Antibody substitutions against a Bacillota phage tail assembly protein

This site on a phage tail assembly protein from Bacillota mixes charged side chains with exposed hydrophobic ones and includes both ends of the chain. An antibody Fv must cover the nonpolar surface while compensating any charge that it removes from water.

Target: MPQSNEYLIQFKKPYTFEGNEHTEVDLSNLENLTTGDLIRADGQFGESGQFAVMNEMTTGYACILAAKATGKPVEFFQQLPAVEGVKVKRVVMGFFNA

Starting Fv: VH: QVQLVQSGAEVKKPGASVKVSCKAFGYTFTRRFIHWVRQAPGQGLEWVGWIFPRNGNTNYAQKFQGRVTMTRDTSISTAYMELSRLRSDDTAVYYCARYHVVYGNLDIWGQGTMVTVSS VL: DIQMTQSPSSVSASVGDRVTIACRASESILSSLNWYQQRPGKAPQLLIYAADLLESGVPSRFSGSGSGTDFTLTINSLQPEDFATYYCQQEHLGRITFGGGTKLEIK

The structures and binding effects described here are inferred by computation, not measured. HC and LC mark the antibody's heavy and light chains, and numbering is sequential along each chain. Each round modifies the parent, the best design so far.

1. HC F33L replaces a ring that rests against target Gly94 and Asn97. The variant is expected to be a much weaker binder, and the parent stays. No reliable bound arrangement emerges, but leucine may be a poor substitute for a flat aromatic face here.

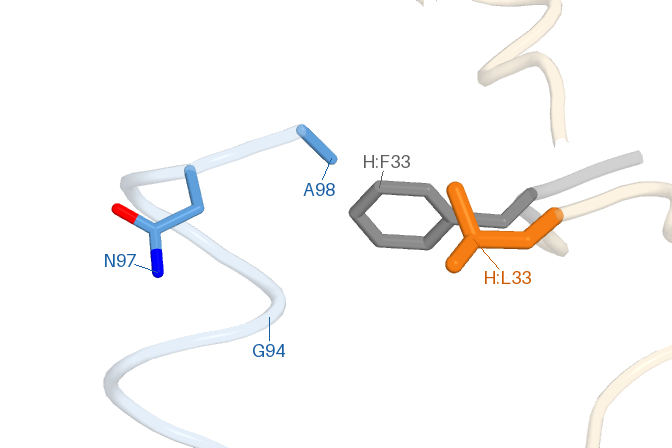
HC F33L, with the old side chain in gray, the new one in orange, and target Gly94, Asn97 and Ala98 in blue. The close-ups each come from a single predicted structure, whose polar contacts are dashed; the description keeps to bonds found in a majority of the models.

2. HC N105L changes a CDR-H3 asparagine that only grazes target Met1. A stronger binder is expected, and it becomes the parent. Leucine settles against Met1, while LC Glu91 fits more closely against target Arg90. A nonpolar side chain probably suits methionine better than an amide does.

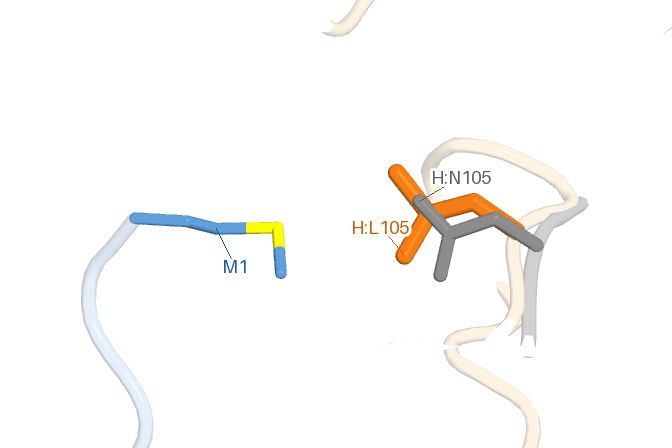
HC N105L beside target Met1.

3. LC S31Y enlarges a serine in marginal contact with target Val83. This is expected to be a far weaker binder and is dropped. Tyrosine lies against Val83, but packing is lost between LC Glu91 and target Arg90, and between LC Leu93 and target Met57. The bulky ring may displace its neighbors.

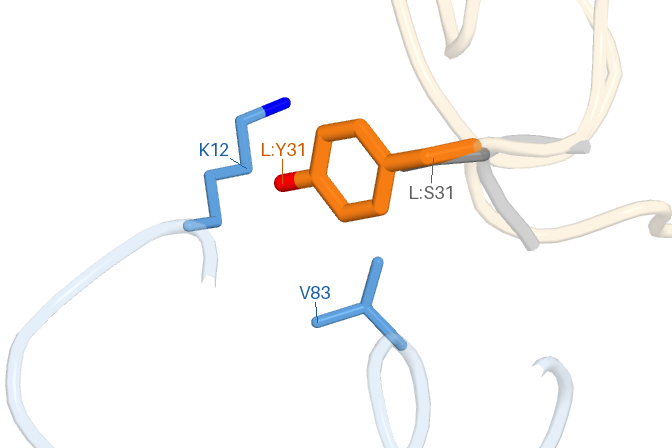
LC S31Y with target Lys12 and Val83.

4. HC V102I and HC D107R come together. The valine contacts target Ile9 and Lys87 and makes a backbone hydrogen bond to Arg90, while the aspartate meets target Met1. The pair is expected to give a much weaker binder and is set aside. The complex is too uncertain to show whether added bulk, reversed charge or both are responsible.

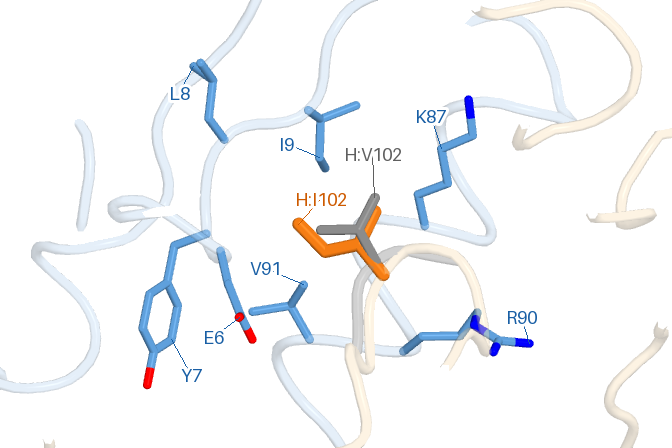
HC V102I among target residues including Ile9, Lys87 and Arg90.

5. HC Y99T removes a ring that skims target Arg90, and LC E91Y replaces the glutamate salt-bridged to that arginine. The expectation is a far weaker binder, so neither is kept. No dependable interface is predicted. Losing the salt bridge is a plausible cause, although the HC change may also matter.

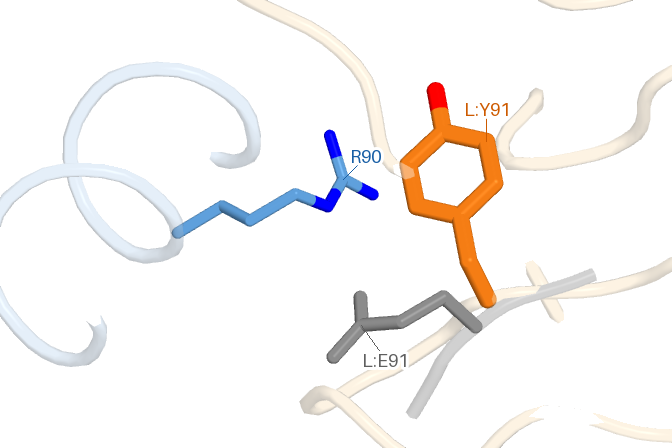
LC E91Y near target Arg90, with the variant overlaid on the parent's pose.

6. HC R54K exchanges a basic residue that, in this parent, only brushes target Glu31. Binding is expected to be about the same, and the parent stays. Lysine finds no lasting contact, suggesting that this position contributes little in the current design.

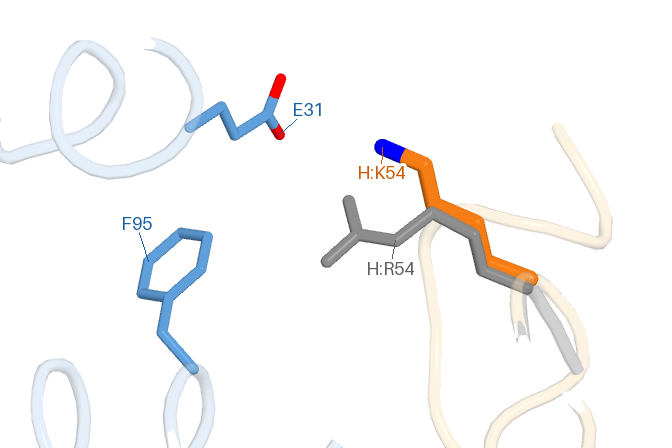
HC R54K with target Glu31 and Phe95.

7. HC L105D puts an acid in place of the leucine against target Met1, and LC S31R puts a base in place of the serine near target Val83. The result is expected to be a much weaker binder and is discarded. Its placement is unresolved. Aspartate could spoil the hydrophobic contact, arginine could repel nearby target Lys12, or both.

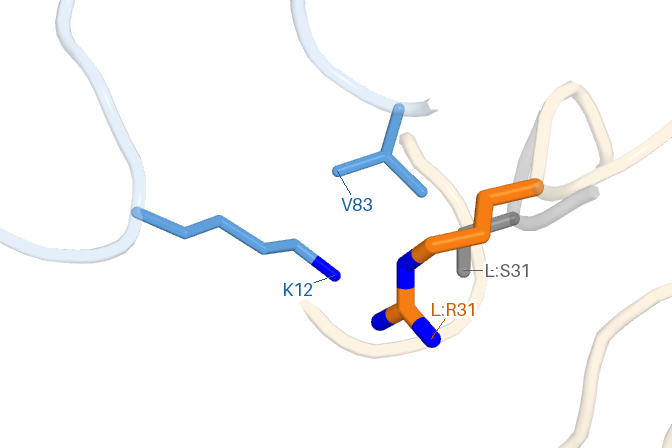
LC S31R near target Lys12 and Val83, with the variant overlaid on the parent's pose.

8. LC S31D makes the same serine, at the edge of target Val83, acidic. This variant is expected to be a stronger binder and is carried forward. Aspartate forms a salt bridge with target Lys12 and sits against Val83, although LC Glu91 loses its close packing with target Arg90. Compact size and complementary charge probably explain the contrast with tyrosine.

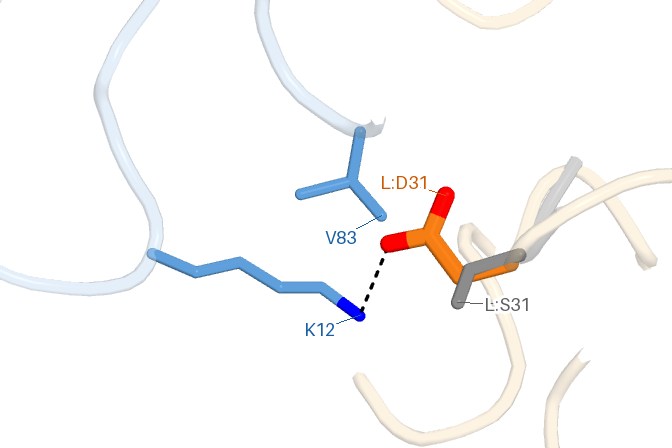
LC S31D with target Lys12 and Val83.

9. HC L105Y swaps the leucine contacting target Met1 for an aromatic residue. A weaker binder is expected, so leucine remains. Tyrosine makes no consistent contact, and LC Tyr49 and LC Glu55 also lose their packing with Met1. The rigid ring seems to fit poorly among the residues surrounding the methionine.

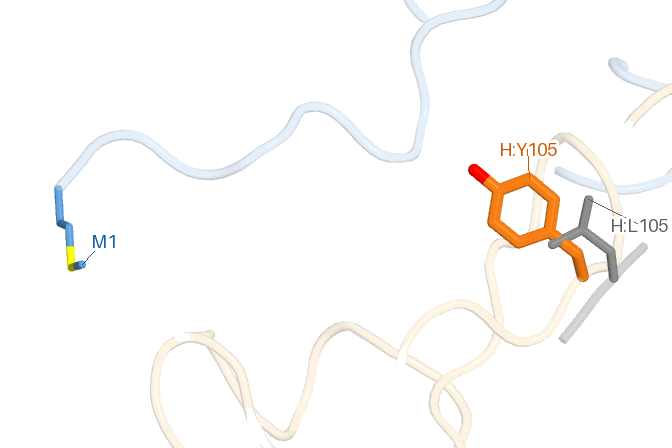
HC L105Y beside target Met1.

10. HC L105F again replaces the leucine at target Met1, while LC L93V shortens one that reaches target Met57 and Met93. Together they are expected to make a weaker binder and are not retained. Phenylalanine does not hold Met1, LC Glu55 loses its packing there, and valine keeps only Met93. Either substitution could be costly, and new contacts from HC Asn57 to target Ala98 and from HC Val102 to target Val91 apparently do not compensate.

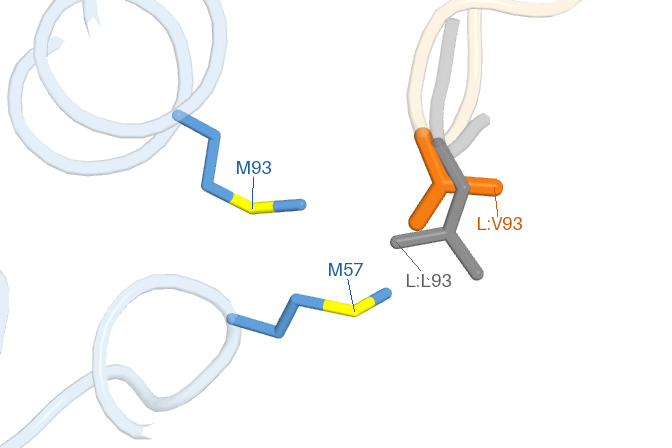
LC L93V with target Met57 and Met93.

11. HC H100N replaces a histidine lying against target Met1. The variant is expected to be a comparable binder, leaving the parent in place. Asparagine scarcely reaches Met1 and LC Glu55 loses packing there, while LC Glu91 regains it with target Arg90. These shifts may offset each other, or the histidine contact may be dispensable.

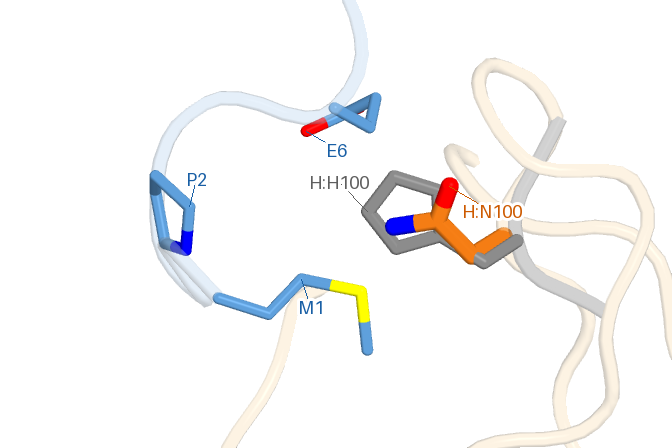
HC H100N with target Met1, Pro2 and Glu6.

12. HC V101L lengthens a side chain nestled against target Tyr7, Arg90 and Val91. Essentially unchanged binding is expected, and valine stays. Leucine keeps Tyr7 and Val91 and trades Arg90 for target Gly94, while LC Glu55 loses packing with target Met1. This patch appears to accept either aliphatic shape.

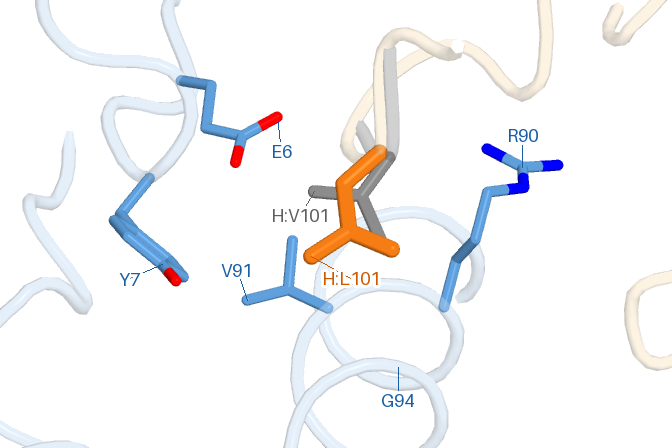
HC V101L among target residues including Tyr7, Arg90, Val91 and Gly94.

13. HC G104E adds a side chain where glycine just meets target Arg90, and LC S32F replaces a serine hydrogen-bonded to that arginine. This combination is expected to be a far weaker binder and is dropped. No trustworthy complex is available to explain why, though crowding around Arg90 and loss of the hydrogen bond are both plausible.

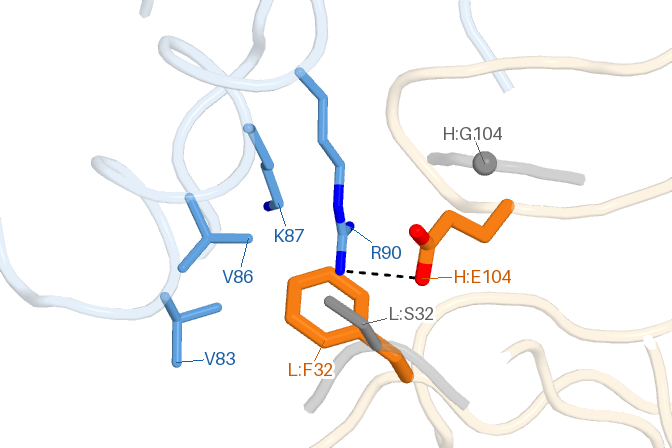
LC S32F and HC G104E with target Val83, Val86, Lys87 and Arg90.

14. LC Y49E alters a framework tyrosine that leans on target Met1 and hydrogen-bonds to its backbone. It is expected to yield a weaker binder, so tyrosine is retained. Glutamate has no stable target partner, LC Glu55 loses packing with Met1, and the salt bridge from HC Arg31 to target Glu31 disappears. An acid probably cannot replace the ring's nonpolar surface.

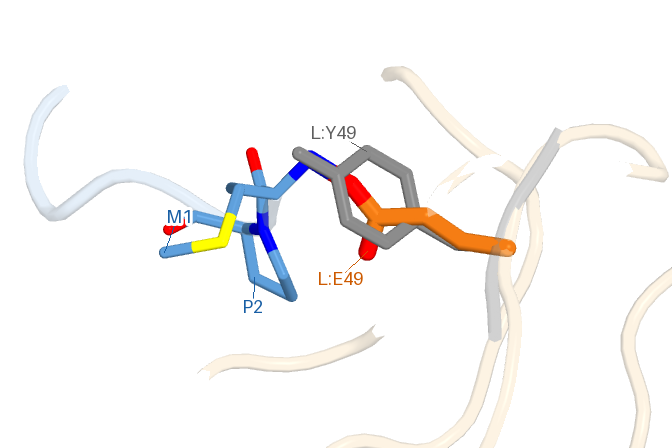
LC Y49E with target Met1 and Pro2.

15. HC F52N replaces a ring contacting target Ala98, and LC A50D changes an alanine with a backbone hydrogen bond to target Lys12. The design is expected to be a stronger binder and becomes the parent. Aspartate keeps that bond, presses against Lys12 and forms salt bridges with target Lys12 and Lys87. Asparagine only grazes Ala98, and LC Leu93 loses target Met93. The new charge pairing is a likely contributor, but neither substitution is tested alone.

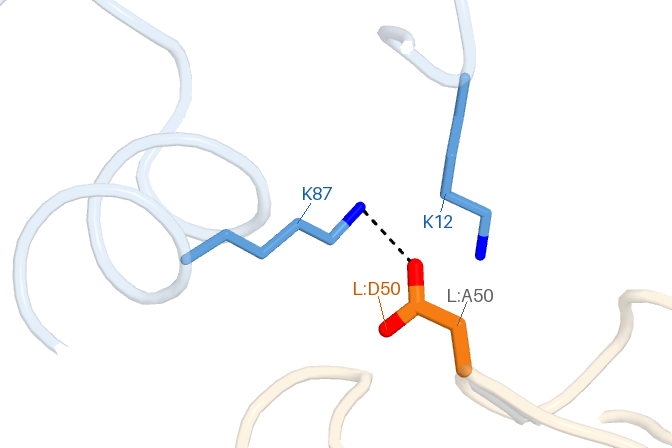
LC A50D with target Lys12 and Lys87.

16. HC Y103D replaces a tyrosine spanning target Met1 and Lys87, while LC D50A removes the acid paired with target Lys12 and Lys87. A weaker binder is expected, and the parent stands. Alanine retains only the backbone hydrogen bond, and the new aspartate lightly touches target Lys87 and Arg90. HC His100, HC Leu105 and LC Tyr49 all lose packing with Met1. Both electrostatic and hydrophobic losses may contribute.

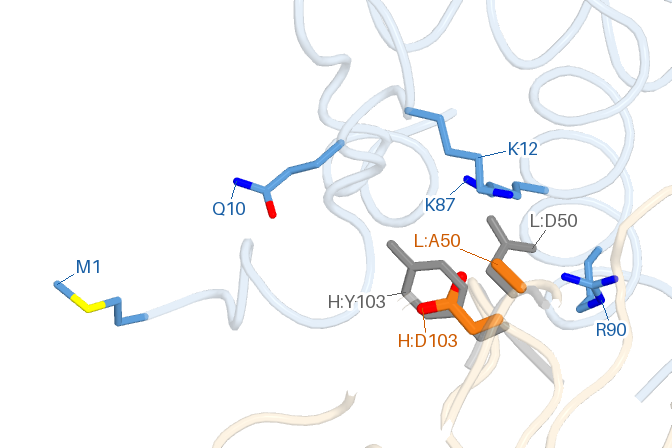
HC Y103D and LC D50A with target residues including Met1, Lys12, Lys87 and Arg90.

17. LC Y49I exchanges the tyrosine against target Met1 for a branched aliphatic residue. This is expected to be a weaker binder and is not kept. Isoleucine contacts target Pro2 instead. HC His100 and HC Tyr103 lose Met1 and HC Val101 loses target Tyr7, although LC Leu30 gains target Val83. Alongside the glutamate result, this suggests that tyrosine's shape matters beyond its hydrophobicity.

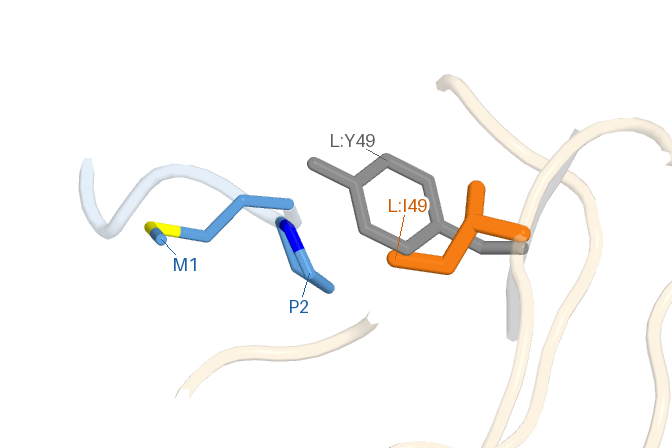
LC Y49I with target Met1 and Pro2.

The best design is that of round 15, carrying HC F52N, HC N105L, LC S31D and LC A50D. It is expected to be a much stronger binder than the starting Fv, and its interface is predicted with confidence.

Final Fv: VH: QVQLVQSGAEVKKPGASVKVSCKAFGYTFTRRFIHWVRQAPGQGLEWVGWINPRNGNTNYAQKFQGRVTMTRDTSISTAYMELSRLRSDDTAVYYCARYHVVYGLLDIWGQGTMVTVSS VL: DIQMTQSPSSVSASVGDRVTIACRASESILDSLNWYQQRPGKAPQLLIYDADLLESGVPSRFSGSGSGTDFTLTINSLQPEDFATYYCQQEHLGRITFGGGTKLEIK

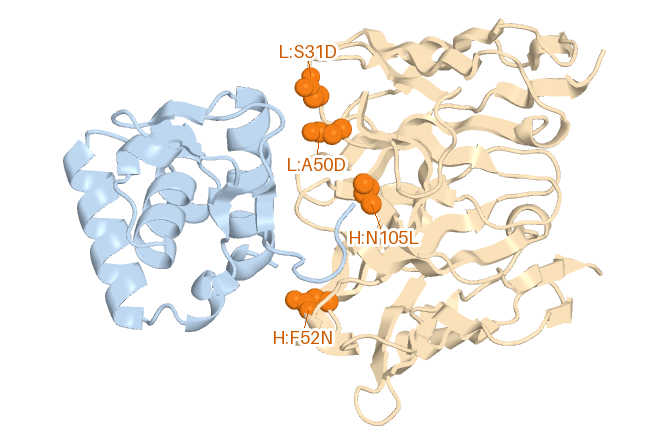
The final complex, with the target in pale blue, the binder in pale orange and side chains that differ from the start as orange spheres.

The predictions favor acids facing the target's basic residues: aspartates at LC 31, 50 and 52 around target Lys12, with LC Asp50 also reaching target Lys87, and LC Glu91 alongside LC Ser32 at target Arg90. They also favor a fitted hydrophobic surround for target Met1, formed by HC Leu105, HC Tyr103 and LC Tyr49. Aliphatic residues at HC 101 and 102 cover target Tyr7, Ile9 and Val91, while HC 33 prefers phenylalanine to leucine near the target's C terminus.

The models tolerate lysine at HC 54, asparagine at HC 100 and leucine at HC 101. They disfavor tyrosine at LC 31 or HC 105, and replacing LC Tyr49 with glutamate or isoleucine. Paired substitutions suggest, less certainly, avoiding positive charge near target Lys12 and bulky replacements for the polar partners of target Arg90.